The target is a bacterial DUF4911 domain-containing protein, or possibly one domain of it. The site spans a helix, several strands and nearby loops, and the binder is an antibody Fv.

Target sequence: MSESVLRIYFPKEEIVFLQTLIESLEGKAMILYTYVEENVGIMDLSFDSKFSKDINSFLKEVSEYFPLIYEPVNFGNA

Starting design: VH: EVQLVQSGAEVKKPGSSVKVSCKASGYTFNNYAISWVRQAPGQGLEWMGEIIPIRGRTYYAQKFQGRVTITADESTSTAYMELSSLRSEDTAVYYCARADGGPFDGLKYWGQGTLVTVSS VL: NFMLTQPHSVSESPGKTVTISCTRSSGSIGGYDVQWYQQRPGSAPTTVIYRDDKRPSGVPDRFSGSIDSSSNSASLTISGLKTEDEADYYCQSSDLRLGIAVFGGGTKLTVL

Co-folded model of the target and the binder:
Amino acid sequence: MSESVLRIYFPKEEIVFLQTLIESLEGKAMILYTYVEENVGIMDLSFDSKFSKDINSFLKEVSEYFPLIYEPVNFGNA
Amino acid sequence: EVQLVQSGAEVKKPGSSVKVSCKASGYTFNNYAISWVRQAPGQGLEWMGEIIPIRGRTYYAQKFQGRVTITADESTSTAYMELSSLRSEDTAVYYCARADGGPFDGLKYWGQGTLVTVSS
Amino acid sequence: NFMLTQPHSVSESPGKTVTISCTRSSGSIGGYDVQWYQQRPGSAPTTVIYRDDKRPSGVPDRFSGSIDSSSNSASLTISGLKTEDEADYYCQSSDLRLGIAVFGGGTKLTVL
């Protein structure tokens, strides 16, 4: 089982809304933590890599409702 | 309307560097990644790298690692690509392009291209 | 890292159907979305298919995309070929975990 982690940047006002939307993934992803830094909401989302396409499609749909961008989190050299 | 306007054509000597600019307009600059793609004459498209402007995160194709530097200036909504140690095989049209949604996604909006000619 | 392999060229007559393949060398083609771009000489590429099988507004429905997991490939199919379809076509995919995007080598479509 391979784990993937994405770091999501979004408006801090949308924290609860985004958390609620992630529940619609029906356990495909888990929120590791959410915090605010420099007025930006930051959320680390963990999921089995086999769901990467589902997660990417979900995040793209969310970005239609509020600004959202994300990046992979690497635990090795990067 | 979304627009990406690139700096003009350049002629460079081998061993020098080039820095191409890409001015973005019509959207919130920090919300989308910018990729750089080049195309040598008569050849295919080649992904060079991408910047996620929030916090300035960059990702590079291994072929260009160490020679390419991609930066962004949020205050002017401008991305830059600098390629160093130029060789004749670096002669190409260089495009910037904006991702359509998430990073490394499809490239929906393209700049007009910048021809860089490397000749001795 | 991975490669996307396309045929170098294809040709077909007006009114007929052509299929351009895009085969991924390692990792699953179904792991990330596949895009298809059309490029005419002297112009920047434009998207004809995104997210495997979706058409942007303004792209005719004779353009379609598909994924074949068993051959680890994507395909662009153009039916009812017109002379204006003559162009270079590129597939593109990515690996979000590795933080890379990759283009296929490109296919020159000639409409005879």

All structures and binding outcomes here are computed from models of the complex, not measured. Residues are numbered sequentially along each chain, with the binder's marked heavy or light and the target's left unmarked. Each mutant is made from the running best, initially the starting design, and compared with it.

What does heavy D100->Q do?

The mutant is predicted to bind more weakly. In CDR-H3, the aspartate forms a salt bridge and a backbone hydrogen bond with K60. Glutamine can hydrogen-bond but has no charge, which may explain the loss, although the mutant cannot be placed reliably on the target.

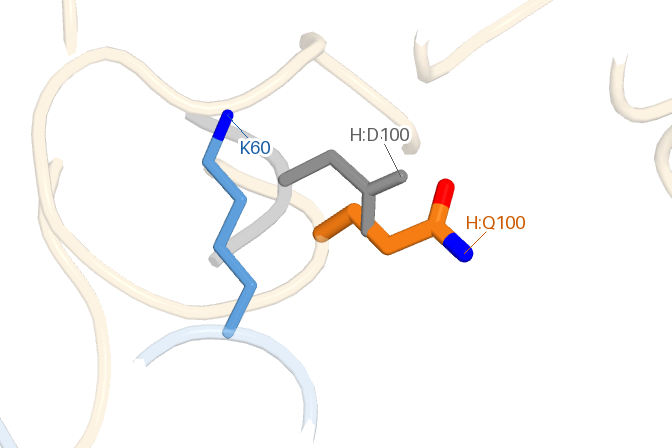
Heavy D100->Q beside K60, with the old side chain in gray, the new one in orange and the target in blue. These views use one predicted model apiece and draw its polar contacts as dashes; the description keeps to bonds found in a majority of the models.

How does light G99->A fare?

Predicted binding is about the same, so the glycine stays. It has no steady contact from its place in CDR-L3, and alanine's methyl group only grazes P72.

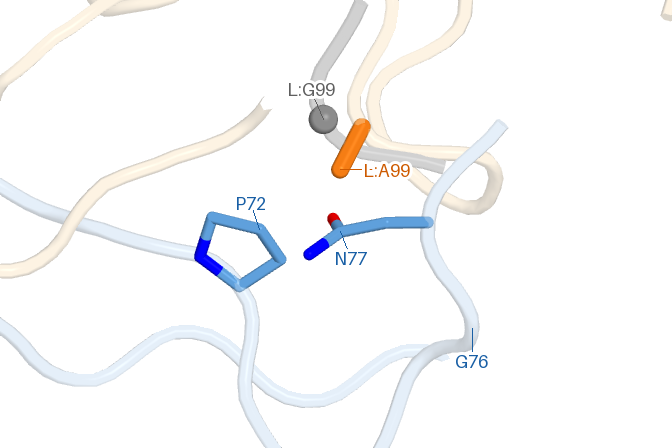
Light G99->A with target P72, G76 and N77.

What happens with heavy D105->E?

This is a far poorer predicted binder. The CDR-H3 aspartate makes a salt bridge to K60, while the glutamate's contacts are uncertain. Since the charge is unchanged, the extra methylene may put the carboxylate where it fits less well.

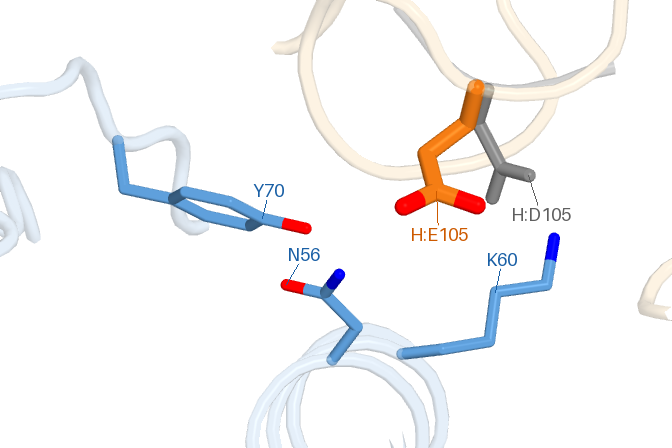
Heavy D105->E with target N56, K60 and Y70.

What is the effect of light D52->F?

The design is predicted to bind much more weakly. The aspartate, in CDR-L2, pairs with K53 on the target's helix. No dependable model of the complex emerges, but a bulky, neutral ring cannot keep that salt bridge, a likely cost.

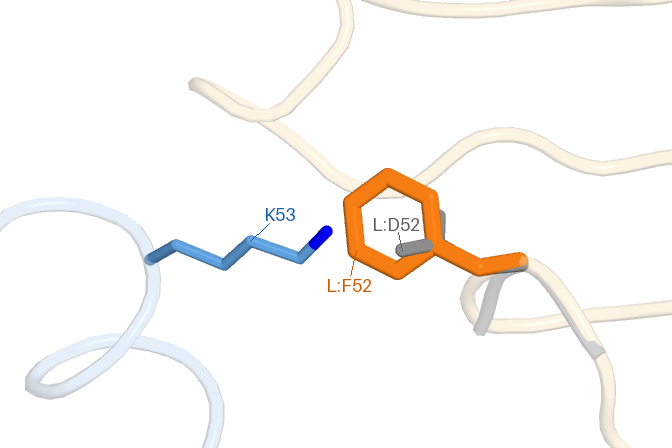
Light D52->F and target K53, with the mutant laid onto the earlier design's pose.

What about heavy Y32->F + light D52->R?

Together they make a far poorer predicted binder. Heavy Y32 in CDR-H1 only brushes I69, whereas light D52 holds the salt bridge to K53. Arginine would bring a positive charge toward that lysine, so repulsion is plausible, though the mutant's placement is unsettled and neither substitution is tested alone.

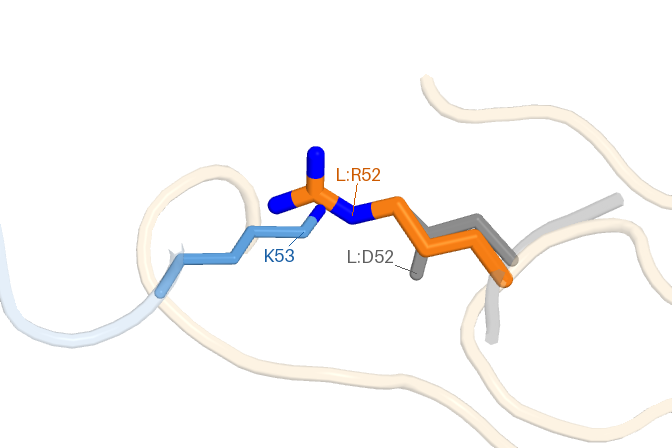
Light D52->R and target K53, with the mutant overlaid on the earlier design's pose.

How does the design respond to heavy Y59->L + light D33->G?

It is predicted to bind far more weakly. Heavy Y59 in CDR-H2 hydrogen-bonds to E71 and rests on P72, and light D33 in CDR-L1 just reaches K53 and N56. Leucine lacks the ring and hydroxyl, while glycine removes an acid near a lysine. Either could matter, and the new contacts cannot be read with confidence.

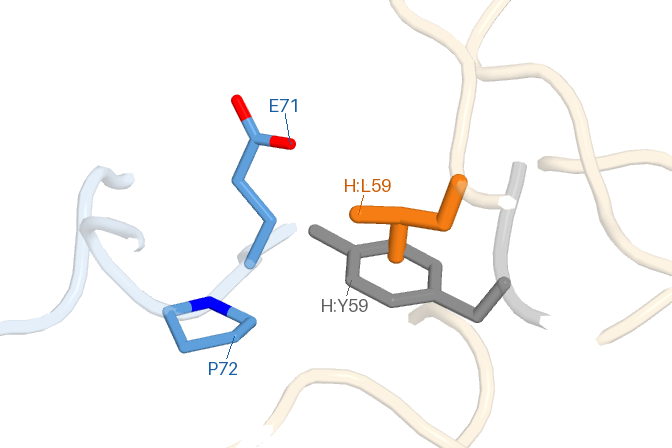
Heavy Y59->L with target E71 and P72.

What comes of heavy I52->L + heavy R57->W?

A much poorer predicted binder results. In CDR-H2, heavy I52 lies against I69 and E71, and heavy R57 both touches E71 and forms a salt bridge with it. Tryptophan's bulk or leucine's different branching may fit badly here, but there is no trustworthy structure to tell.

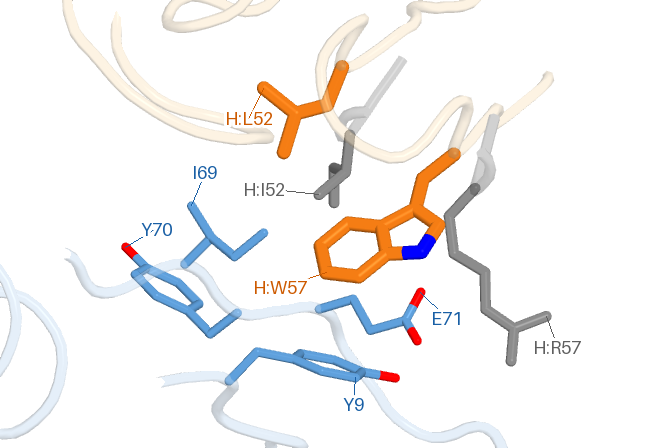
Heavy I52->L + heavy R57->W with target Y9, I69, Y70 and E71.

And light L96->Y?

This mutant is predicted to bind much more weakly. The CDR-L3 leucine makes a hydrophobic contact with L6. Tyrosine may be too large or too polar for the spot, though where it would sit remains unclear.

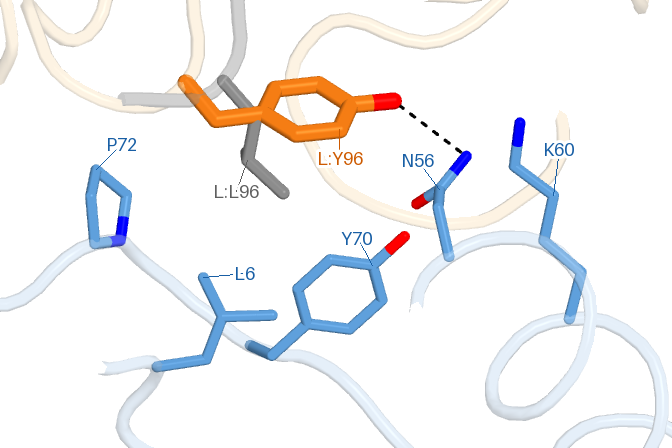
Light L96->Y with target L6, N56, K60, Y70 and P72.

What does heavy P103->A + light G31->Y do?

The mutant is predicted to bind far more tightly and becomes the running best. Heavy P103 in CDR-H3 rests against Y70, whereas alanine forms a backbone-to-backbone hydrogen bond with Y70 and contacts E71. Unlike proline, alanine has a backbone NH, which may help the loop pair with this strand.

In CDR-L1, light G31 only skims S52 and K53, while tyrosine offers a broad surface to S49 and K50. Elsewhere, heavy D105 gains a hydrogen bond and packing with Y70, light L96 meets P72, and the close approach of like charges between light R51 and K60 disappears. Both substitutions look useful, but their shares cannot be separated.

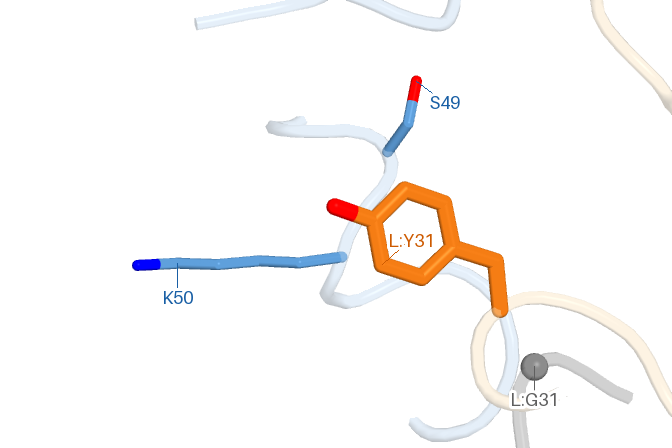
Light G31->Y with target S49 and K50.

How does light R51->H + light R97->K fare?

It is a poorer predicted binder and is set aside. Light R51 in CDR-L2 lies against K60, which the shorter histidine hardly reaches. In CDR-L3, light R97 contacts S2, and lysine instead hydrogen-bonds to the backbone of E3. Heavy D100 also loses its backbone hydrogen bond to K60, and heavy D105 its hold on Y70, so loosening around those target residues may be responsible.

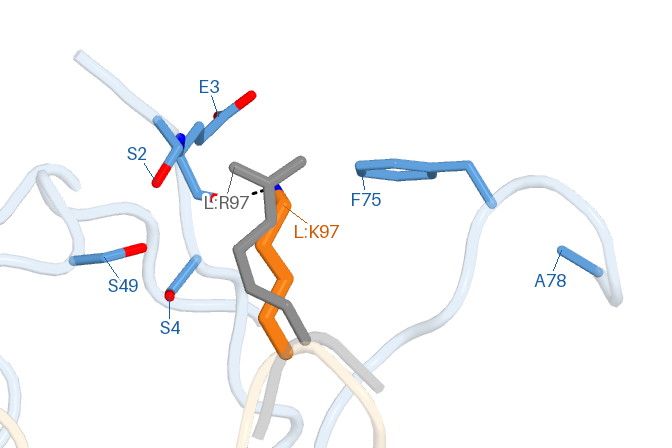
Light R97->K with target S2, E3, S4, S49, F75 and A78.

What does light G99->A do in the present running best?

Here it gives a better predicted binder and is carried forward. As before, glycine has no steady partner and alanine merely grazes P72. These contacts do not explain the gain, but the two results suggest that a substitution's value depends on the rest of the design.

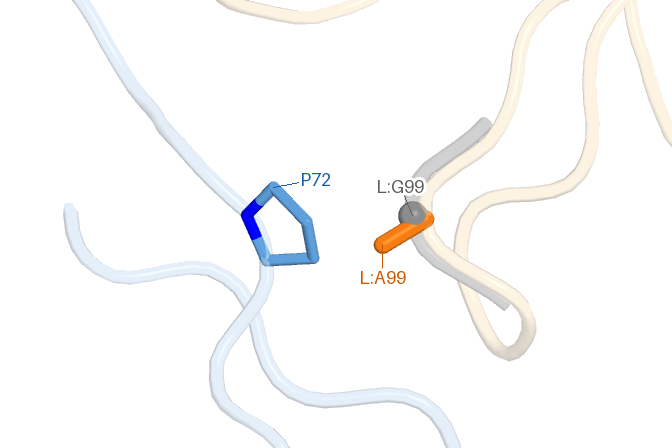
Light G99->A with target P72.

What happens with heavy R57->S + heavy A99->G?

The mutant is predicted to bind more tightly, and both substitutions join the running best. Serine replaces arginine's salt bridge and packing at E71 with a hydrogen bond, so a positive charge appears dispensable there. Heavy position 99 in CDR-H3 has no steady target contact before or after.

Nearby, heavy G101 gains a backbone-to-backbone hydrogen bond with Y70, and heavy I52 settles against E71 as heavy Y59 loses its packing there. Heavy D100 trades its backbone hydrogen bond to K60 for packing, and heavy D105 loses a hydrogen bond to N56. Glycine may let the loop adjust to the strand, although either substitution could account for the gain.

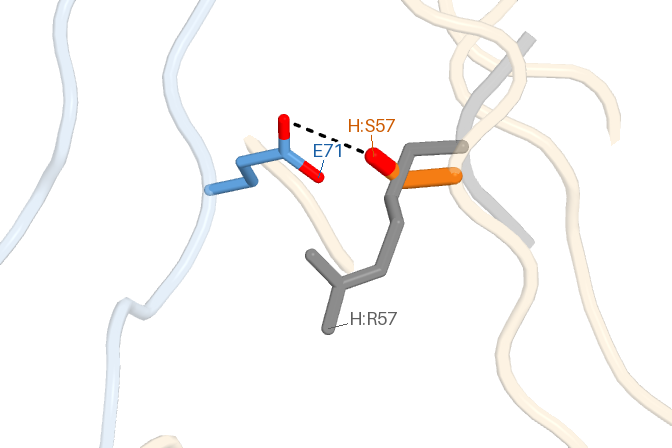
Heavy R57->S with target E71.

What is the effect of light R51->I + light L98->I?

The pair yields a poorer predicted binder. At light position 51, isoleucine keeps little of arginine's contact with K60, much as histidine does. Light L98 in CDR-L3 has no steady contact, and its replacement only brushes N77. Hydrogen bonds from the light G30 backbone to K53 and from light R97 to the E3 backbone also vanish. Arginine's reach may matter, but neither of its replacements is tested alone.

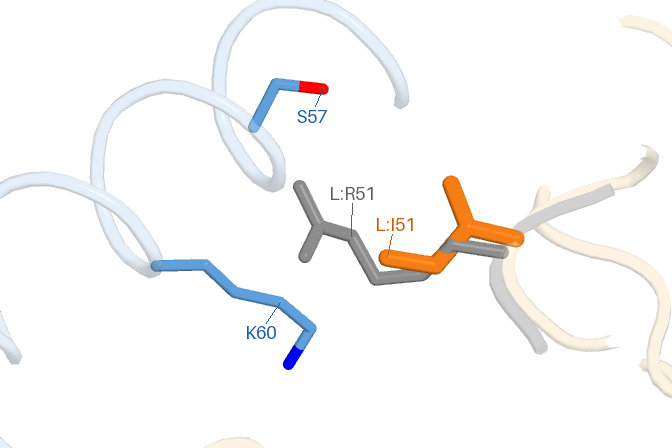
Light R51->I with target S57 and K60.

What about heavy G102->R + heavy F104->H?

This CDR-H3 mutant is predicted to bind far more weakly. Where glycine lightly touches K60 and Y70, arginine presses against N56 and Y70. Histidine keeps phenylalanine's contact with P72, and light L96 gains one there. However, heavy G101 loses its backbone bond to Y70, suggesting that added packing does not make up for disturbed backbone pairing.

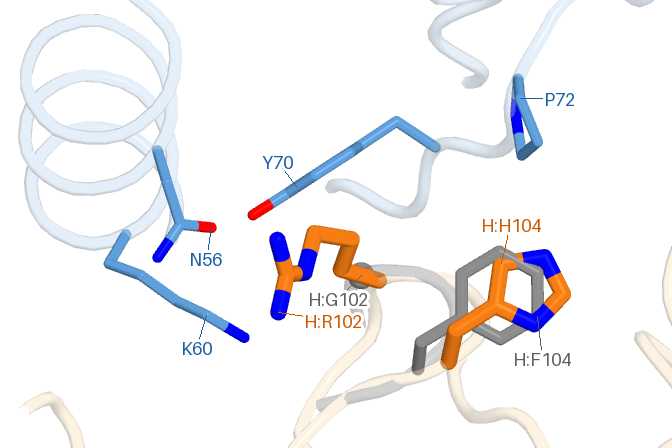
Heavy G102->R + heavy F104->H with target N56, K60, Y70 and P72.

How does the design respond to heavy D100->I?

It becomes a much poorer predicted binder. The aspartate sits against K60, which isoleucine scarcely meets. Hydrogen bonds are also lost between heavy G101 and Y70, light G30 and K53, and light R97 and E3. Taken with the glutamine result, this suggests that a small acid suits the position beside K60.

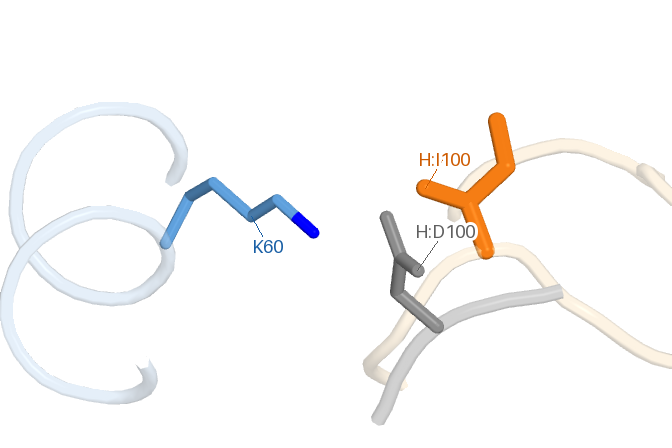
Heavy D100->I with target K60.

What comes of heavy N30->D + heavy G101->K?

The mutant is predicted to bind more weakly. Heavy position 30 in CDR-H1 grazes I69 either way. Lysine keeps glycine's backbone bond with Y70 and adds packing against S63, L68 and Y70, so the contacts do not explain the decline.

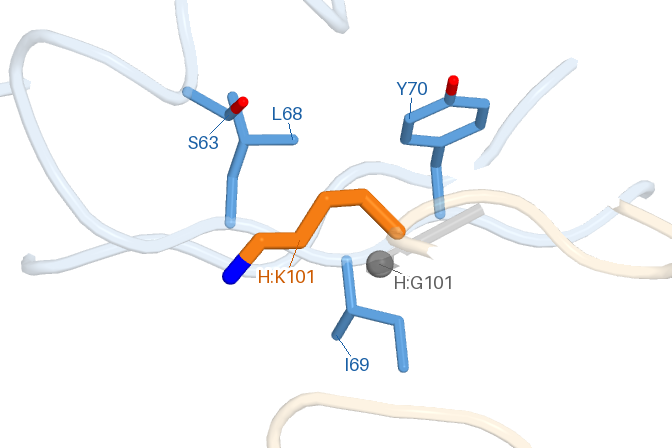
Heavy G101->K with target S63, L68, I69 and Y70.

Which design is best overall?

It carries heavy R57->S + heavy A99->G + heavy P103->A + light G31->Y + light G99->A. It is predicted to bind far more tightly than the starting design, and its interface is modelled with confidence.

Final design: VH: EVQLVQSGAEVKKPGSSVKVSCKASGYTFNNYAISWVRQAPGQGLEWMGEIIPIRGSTYYAQKFQGRVTITADESTSTAYMELSSLRSEDTAVYYCARGDGGAFDGLKYWGQGTLVTVSS VL: NFMLTQPHSVSESPGKTVTISCTRSSGSIGYYDVQWYQQRPGSAPTTVIYRDDKRPSGVPDRFSGSIDSSSNSASLTISGLKTEDEADYYCQSSDLRLAIAVFGGGTKLTVL

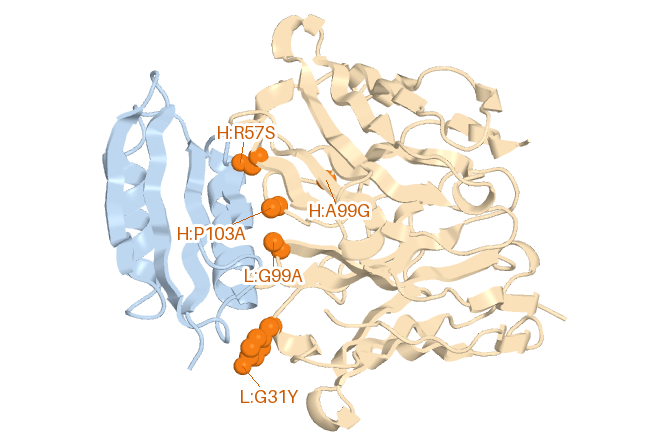
The whole final complex, with the target in pale blue, the binder in pale orange and the side chains that differ from the start as orange spheres.

What does this target want from a binder?

The predictions favor a CDR-H3 whose backbone pairs with Y70, with small residues at heavy positions 101 to 103. They also favor aspartates facing the helix's lysines: heavy D100 and heavy D105 at K60, and light D52 at K53. The long side chain of light R51 seems to suit K60 too, while the hydroxyls of heavy S57 and heavy Y59 serve E71, and heavy R55 pairs with E37.

Hydrophobic and aromatic side chains surround these polar contacts, with heavy I54 on Y9, V40 and I69, heavy F104 on P72, light L96 on L6, and light Y31 on S49 and K50. The predictions argue against removing the acids near the lysines, lengthening heavy D105 or putting tyrosine at light position 96. More tentatively, since the evidence comes from paired substitutions, they disfavor long, positive side chains at heavy positions 101 and 102, even where these add contacts.